A binder for the ACT domain-containing protein from Bacteria must engage a β-sheet face on which exposed hydrophobic side chains lie among charged ones, bordered by loops. The chemical problem is to bury the nonpolar surface without leaving nearby polar groups deprived of both water and a partner.

The target sequence is: MPRGNMIFFTNDDKPGVIGGIGTVLGKCNVNIAGMHLGRERQGGRALALLLVDDPVRTEVIEQVRKLANILSAKVVRV

The starting antibody Fv is: VH: EVQLQQSGPELVKPGASVKISCKASGYTFTSYAINWVKQSHGKNLEWIGLIDPGNGDTRYNQKFKGKATLTVDKSSRTAYMELLSLTSEDSAVYYCARLNNKLLTMDVWGAGTTVTVSS VL: DIQMTQTTSSLSASLGDRVTISCRASQDIDLNLHWYQQKPDGTVNLLIFYVVFLQSGVPSRFSGSGSGTDYSLTISNLEQEDIATYFCQQIYSSPTTFGGGTKLEIK

Predicted starting complex, target first:
């Protein structure tokens, strides 16, 4: 059966957003296995899907949510 | 190239059974689940279930329990679906589709197998 | 089960048009939505996963949007090869379910 962990977040399309997330994940020792970036045509909202190797601790997702220009963030387990 | 090759069309009598095949190539067969999807009258898509070829585990849509049986043969890299006690409602095109386990997408589909139950 | 509804079953448009195909879920599916294209010969391709992300090889004229229960697929600058039936799929809960499809024709 498929196994994996994902962080799905939405953000304002501003410089530095991806860098900020990378810094939080790096500080928390979270390894990123893959990344998809997307943008809604109608809403202007940016979306990102991060594939990560291990279950994401609650404190990590809370730190991501505190970053500037992050509108929402959630962990999706499969 | 990743491919799923499905067996050819089937014309069967009501009450009979049919077993259709889906042969995988171009990737590691045991690493990706195989979904089966029914398409009725060229429109409605219904998920039947999936099988993990690594260990043979299955998951079924409750609607198809007792109707469909999913199996695999690892040595031939082939997934099978058997449909039992056929009625005219089973006439459809049946697809197999590989599950991308990272994204949970059906990223590669077979060409479909048409099953026609003559009534 | 979560019911997925594509109210428009058939849609006609001209080459170069922008078209939008709608998909509604019977409950909040929290962005767990994919789009598939079925060509007239029966070939099925994944187009978009998780609302907005284009599958490799899919032209940028395809885009998606939505949240909650309401989602859409937009095709800009319609081309002949876009003649197909388009299906949404929810993967929020088992069993995964599909919309009834929207058949796009070029007039």
């Amino acid at each position: 059966m498929p196994r994996g962990n994902m962080i799905f977040f939405t953000n304002d399309d501003k410089p530095g957003v991806i860098g900020g997330i990378g810094t939080v994940l790096g500080k928390c020792n979270v390894n990123i296995a893959g990344m998809h970036l997307g943008r809604e045509r109608q809403g202007g909202r940016a979306l990102a899907l991060l594939l990560v190797d291990d279950p994401v601790r609650t404190e990590v997702i809370e730190q991501v949510r505190k970053l500037a220009n992050i509108l929402s963030a959630k962990v999706v387990r499969v | 190239e990743v491919q799923l090759q499905q067996s050819g069309p089937e014309l069967v009598k009501p009450g009979a059974s049919v077993k259709i095949s889906c042969k995988a190539s171009g990737y590691t067969f045991t690493s990706y689940a195989i979904n089966w999807v029914k398409q009725s009258h060229g429109k409605n898509l219904e998920w039947i279930g999936l099988i993990d070829p690594g260990n043979g585990d299955t998951r079924y849509n409750q609607k198809f329990k007792g109707k469909a049986t999913l199996t695999v043969d690892k040595s031939s890299r082939t997934a099978y679906m058997e449909l039992l006690s056929l009625t005219s409602e089973d006439s459809a095109v049946y697809y197999c589709a590989r599950l991308n386990n990272k994204l949970l997408t059906m990223d590669v589909w077979g060409a479909g197998t048409t099953v026609t139950v003559s009534s | 089960d979560i019911q997925m509804t594509q109210t428009t079953s058939s849609l006609s448009a001209s080459l170069g048009d922008r078209v939008t195909i709608s998909c509604r879920a019977s409950q909040d599916i929290d962005l767990n939505l994919h789009w598939y294209q079925q060509k007239p010969d029966g070939t099925v391709n994944l187009l978009i996963f998780y609302v907005v992300f284009l599958q490799s090889g899919v032209p940028s004229r395809f885009s998606g949007s939505g949240s909650g229960t309401d989602y859409s697929l937009t095709i800009s600058n319609l081309e002949q090869e876009d003649i197909a039936t388009y299906f949404c799929q929810q993967i929020y809960s088992s069993p995964t379910t599909f919309g009834g499809g929207t058949k796009l024709e070029i007039k």

Heavy- and light-chain residues carry the prefixes H: and L:, target residues carry none, and numbering runs sequentially along each chain. All structures and binding changes are computed predictions, not measurements.

Initially, the light chain covers the sheet around Phe8, Leu47 and Leu49 and reaches Lys74, while the heavy chain meets the target's termini and Leu51. Each step modifies the current lead, at first the starting design.

The first step, H:K102V + L:F49N + L:V52W, replaces residues resting on Leu51, on His36, and on Gly38 and Leu47, respectively. Its predicted effect on binding, judged against the current lead, is a reduction. No reliable pose emerges, so the three substitutions cannot be assessed separately.

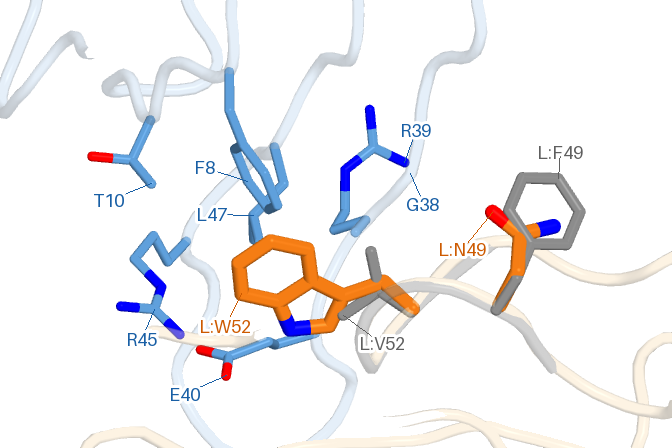
L:V52W and L:F49N overlaid on the lead's pose near Gly38, Glu40 and Leu47, with old side chains gray, new ones orange and target residues blue. Only one of the repeated predictions is pictured each time, with dashes for its possible hydrogen bonds; the text follows the consensus of the predictions, so the two can differ.

L:L31F exchanges the CDR-L1 leucine lying against Phe8 for an aromatic residue. The mutant should bind less avidly than the current lead. Its placement is uncertain; although two phenyl rings can pack well, this space may suit a smaller, more flexible side chain.

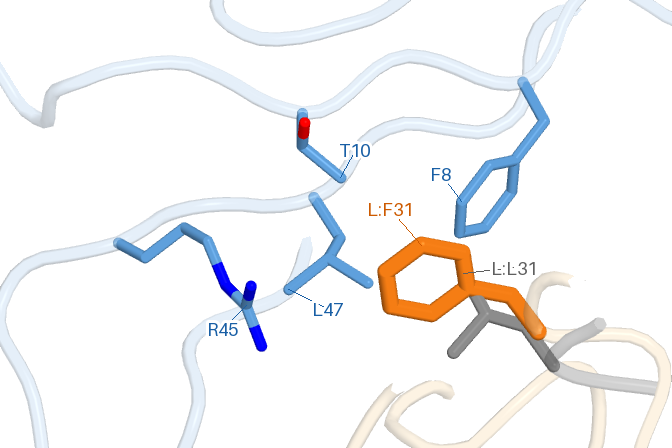
L:L31F beside Phe8, Thr10, Arg45 and Leu47.

H:L104V + L:L31V + L:F49L trims the side chains touching Val78, Phe8 and His36. This variant is modelled as a weaker binder than the current lead, with no dependable pose. All three positions remain hydrophobic, which suggests that reach or shape also matters for at least one.

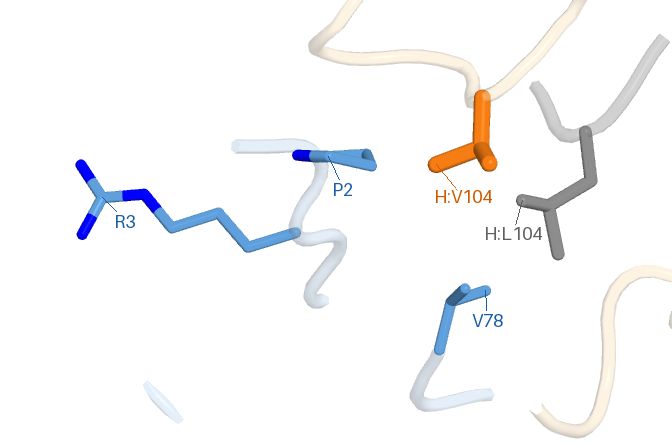
H:L104V near Pro2, Arg3 and Val78.

In H:L104I + L:D30T + L:Y50R, the outgoing leucine touches Val78, the aspartate makes a salt bridge and a backbone hydrogen bond with Lys74, and the tyrosine covers Met6, Phe8 and Leu49. The computed effect on binding is a reduction, and the complex is poorly defined. Losing an ion pair and placing a charge on nonpolar surface are both plausible causes.

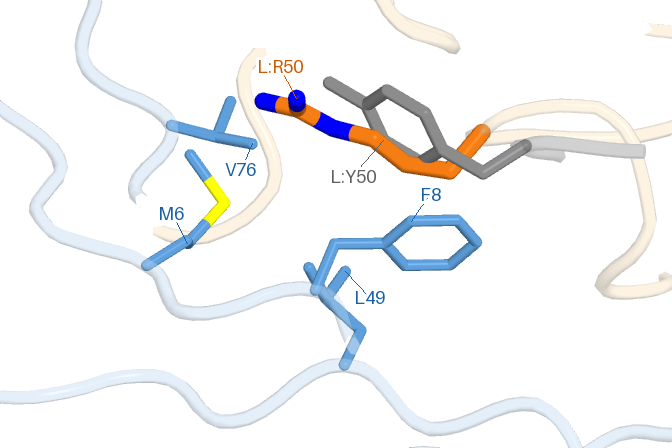
L:Y50R with Met6, Phe8, Leu49 and Val76.

H:N101S + L:L31S + L:F53L alters the contacts with Pro2 and Phe8, along with a ring spanning Phe8, His36 to Gly38, and Leu47 to Leu49. The mutant should bind less avidly than the current lead. It cannot be positioned with confidence; reduced coverage of the sheet is a possible, though unisolated, explanation.

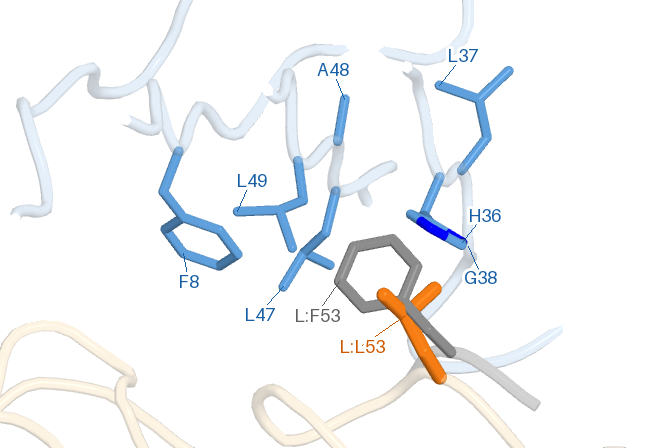
L:F53L among Phe8, His36, Leu37, Gly38, Leu47, Ala48 and Leu49.

L:F53W enlarges that same broadly engaged ring on its own. The variant is predicted to be a weaker binder, again without a trustworthy pose. Since neither tryptophan nor the leucine-containing combination matches the lead, this surface may be closely fitted to a phenyl ring.

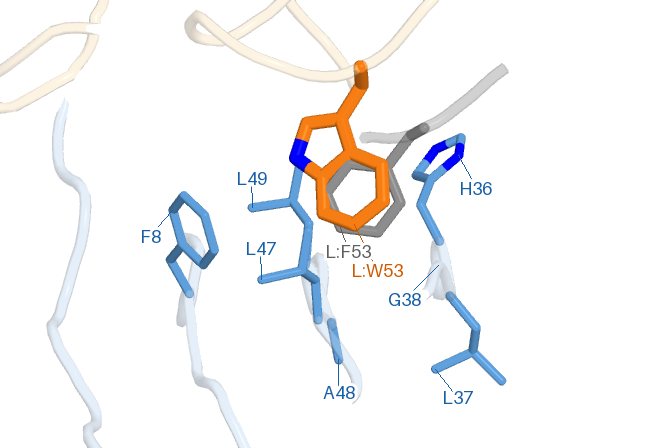
L:F53W with Phe8, His36, Gly38, Leu47 and Leu49.

L:Y50G deletes the side chain covering Met6, Phe8 and Leu49. The expected effect on binding is a reduction. No convincing complex forms, presumably because glycine leaves this hydrophobic patch uncovered and loosens CDR-L2.

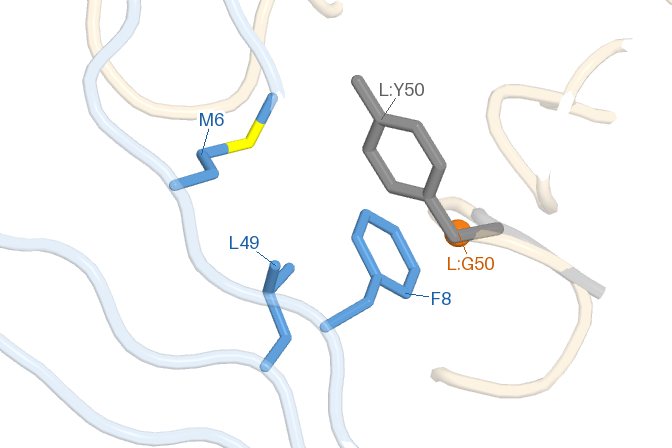
L:Y50G opposite Met6, Phe8 and Leu49.

L:N32D places a carboxylate where an asparagine only grazes Lys74. The mutant should bind far more avidly, and it becomes the current lead. L:Asp32 forms a salt bridge with Lys74, joining L:Asp30, while H:Lys102 and H:Leu103 lose contact with Leu51. Because asparagine and aspartate are nearly identical in shape, the gain probably comes from charge complementarity.

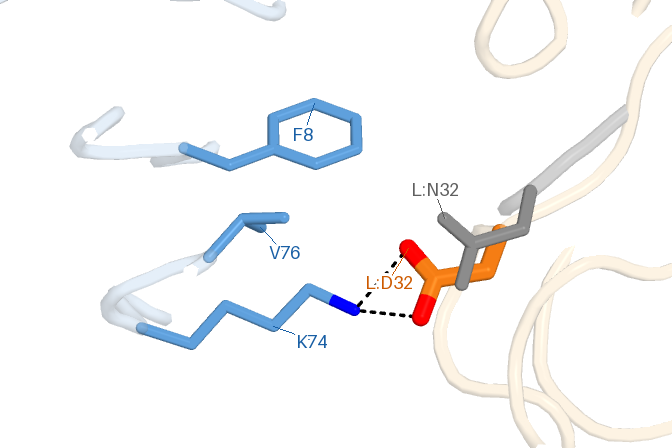
L:N32D near Phe8, Lys74 and Val76.

L:F49V shortens a framework residue that now lies against both His36 and Leu49. The variant is modelled as a much weaker binder than the current lead. Valine makes no persistent target contact, L:Tyr50 shifts from Met6 to Val76, and H:Leu103 picks up Met6. A short, branched side chain apparently cannot span the distance that the ring does.

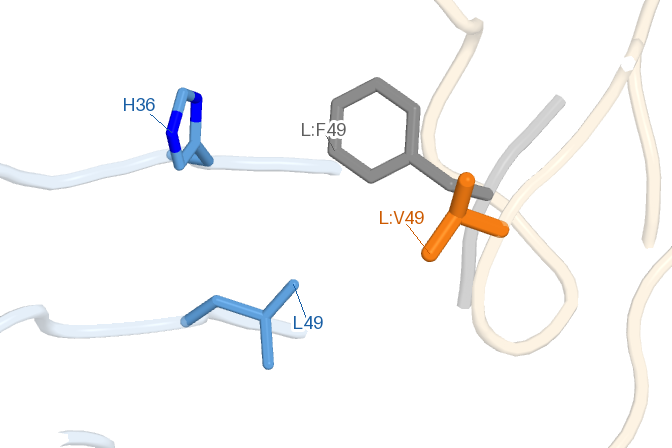
L:F49V with His36 and Leu49.

H:D52Y + H:G54S + L:D32P changes an aspartate touching Met1, a glycine with no lasting contact, and the new partner of Lys74. The predicted effect on binding is a large reduction, with no reliable pose. Proline necessarily forfeits the salt bridge, but the heavy-chain substitutions may contribute too.

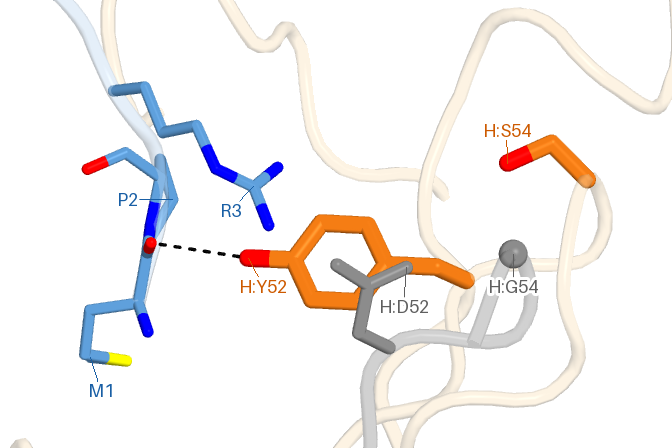
H:D52Y and H:G54S near Met1, Pro2 and Arg3.

L:Y92R replaces a CDR-L3 tyrosine that has no stable hold on the target. The mutant should bind about as well as the current lead, which is retained. The arginine lies close to the like-charged Lys74; solvent or the neighbouring aspartates may soften the repulsion.

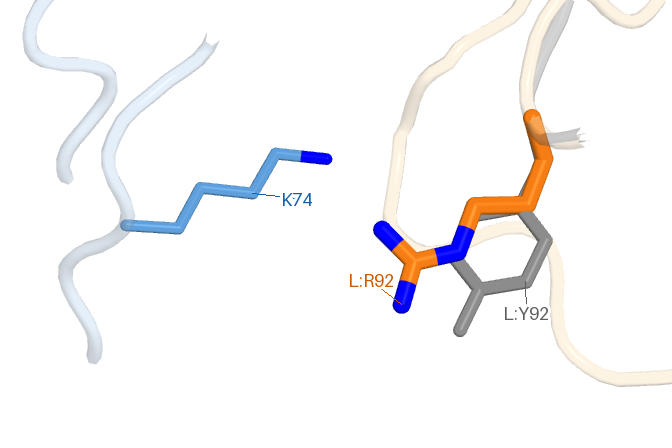
L:Y92R and Lys74.

L:L31G removes the leucine side chain from Phe8. The variant is computed to be a much weaker binder. Glycine scarcely reaches Phe8, and L:Phe53 also loses that contact, although L:Val52 gains one with Glu40. The leucine thus seems both to cover Phe8 and to help seat the adjacent loop.

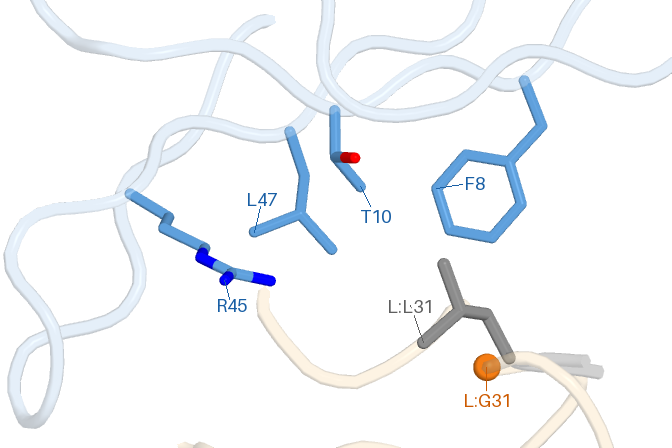
L:L31G beside Phe8, Thr10, Arg45 and Leu47.

H:N101G + H:L104P + L:Y50F replaces an asparagine now resting on Arg3, the leucine on Val78, and the tyrosine over Met6, Phe8 and Leu49. The predicted effect on binding is an improvement, and all three substitutions enter the current lead. H:Gly101 brushes Pro2, Arg3, Gly4 and Val78, H:Pro104 packs against Met6, and L:Phe50 covers Phe8, Leu49 and Val76. Glycine and proline may reshape CDR-H3, while phenylalanine keeps the ring without a hydroxyl to bury, but no single substitution can be credited.

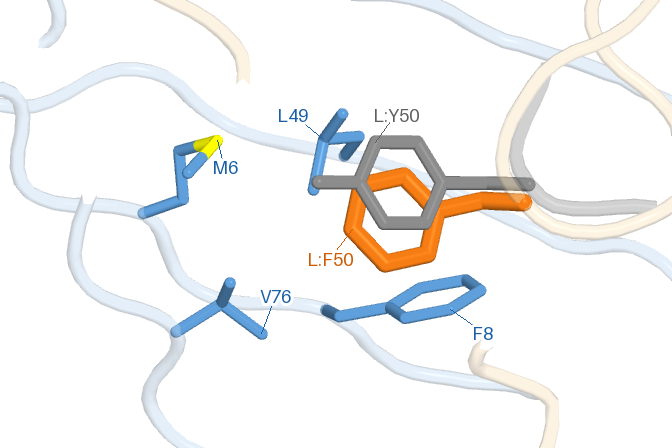
L:Y50F with Met6, Phe8, Leu49 and Val76.

H:Y32H changes a CDR-H1 tyrosine lacking any consistent target contact. The mutant should bind much more avidly, and it takes over as the current lead. The histidine only skims Met1, too little to explain the gain. Elsewhere, H:Gly101 forms a backbone-to-backbone hydrogen bond with Gly4 and H:Leu99 reaches Val78, while L:Phe53 leaves Gly38. The smaller ring may act indirectly, letting CDR-H3 settle against the termini.

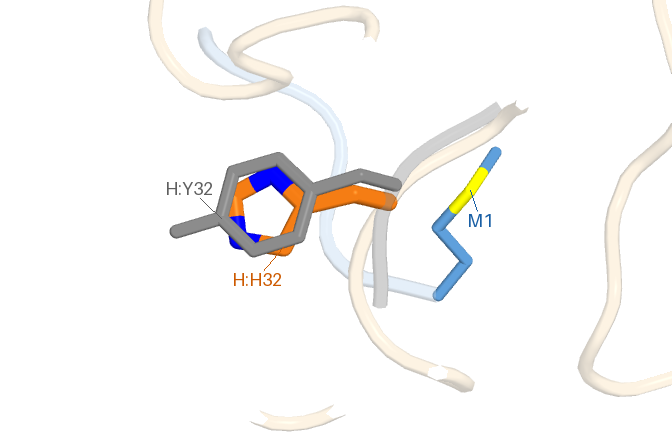
H:Y32H near Met1.

L:I29H + L:L31G + L:F50E replaces an isoleucine marginally touching Lys74, the leucine on Phe8, and the ring over Phe8, Leu49 and Val76. The variant is predicted to be a far weaker binder, and its pose is unresolved. L:L31G has already proved costly alone, and a carboxylate on the hydrophobic patch probably adds to the penalty.

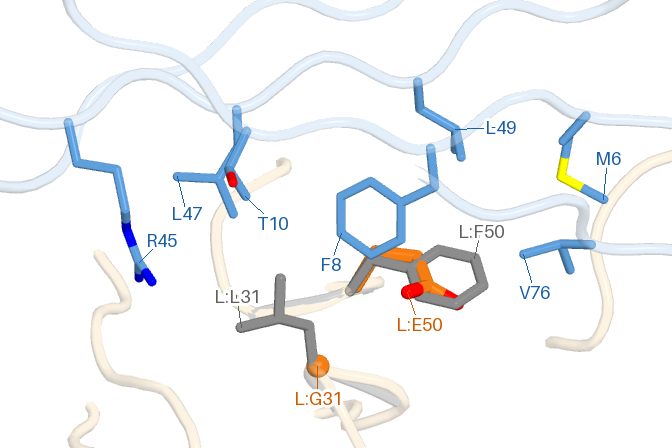
L:F50E and L:L31G overlaid on the lead's pose near Phe8, Leu47, Leu49 and Val76.

L:L31E puts an acidic side chain in place of the leucine against Phe8. The computed effect on binding is a large reduction, without a credible pose. Acidity helps at neighbouring L:Asp32, but here the carboxylate would probably shed water only to face a phenyl ring. With the phenylalanine and glycine results, this suggests a need for moderate size and nonpolar character together.

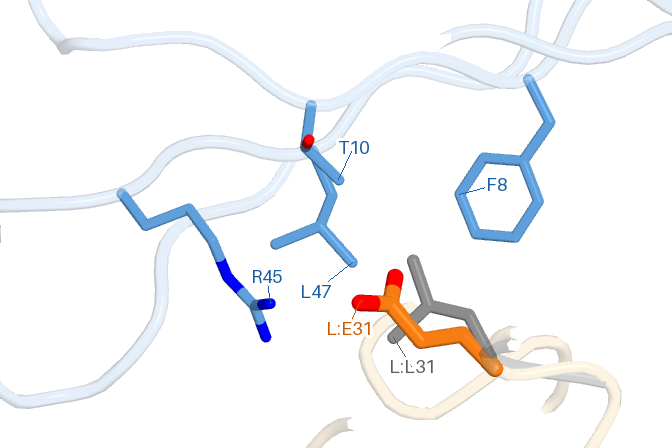
L:L31E overlaid on the lead's pose beside Phe8, Thr10, Arg45 and Leu47.

H:D52N neutralises the CDR-H2 aspartate that rests on Met1. The mutant should bind less avidly than the current lead. Asparagine keeps the same contact, so the contacts do not account for the loss.

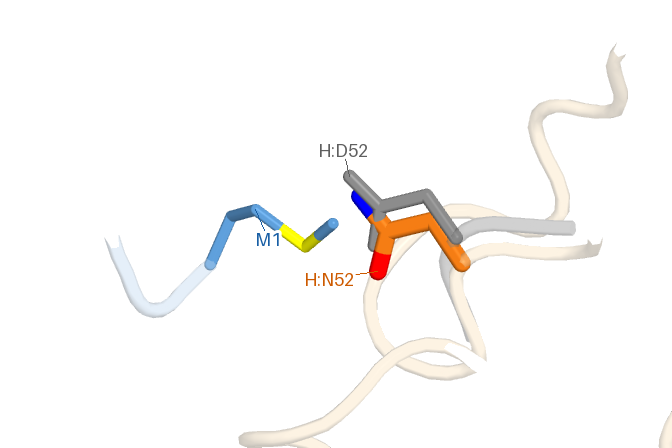
H:D52N and Met1.

The best design overall carries H:Y32H + H:N101G + H:L104P + L:N32D + L:Y50F. It has a confidently modelled interface and is predicted to bind far better than the starting design.

Its sequence is: VH: EVQLQQSGPELVKPGASVKISCKASGYTFTSHAINWVKQSHGKNLEWIGLIDPGNGDTRYNQKFKGKATLTVDKSSRTAYMELLSLTSEDSAVYYCARLNGKLPTMDVWGAGTTVTVSS VL: DIQMTQTTSSLSASLGDRVTISCRASQDIDLDLHWYQQKPDGTVNLLIFFVVFLQSGVPSRFSGSGSGTDYSLTISNLEQEDIATYFCQQIYSSPTTFGGGTKLEIK

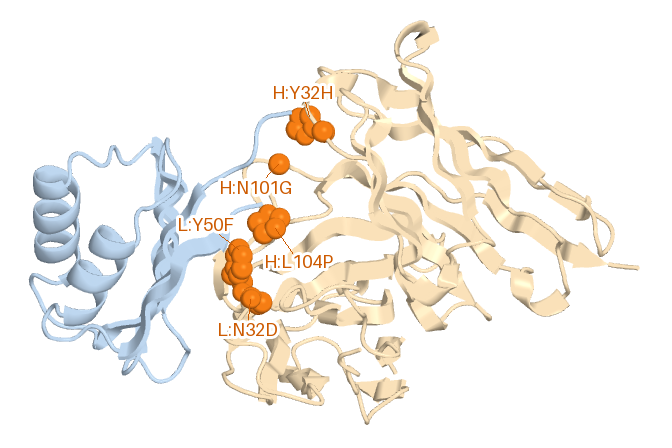
The final complex, with the target pale blue, the binder pale orange, and side chains differing from the start as orange spheres.

The predictions favor a closely fitted hydrophobic cover for the sheet: L:Leu31 on Phe8, L:Phe49 on His36 and Leu49, L:Phe50 over Phe8, Leu49 and Val76, and L:Phe53 across Phe8, His36, Leu37 and Leu47 to Leu49. Beside this core, they favor two carboxylates, L:Asp30 and L:Asp32, paired with Lys74. The backbone hydrogen bonds from L:Gly66 to Glu40 and Arg45 appear in both the starting and final designs, although their contribution is untested.

At the target's termini, the preferred heavy chain has histidine at H:32, aspartate at H:52, and a CDR-H3 in which H:Gly101 bonds to Gly4, H:Leu99 meets Val78, and H:Pro104 packs against Met6 and Val78; the glycine and proline are supported only jointly with L:Phe50. The changes to avoid, on these predictions, are stripping or shortening the side chains that cover the sheet, enlarging L:Leu31 or L:Phe53, placing charge against Phe8, and giving up acidic partners of Lys74.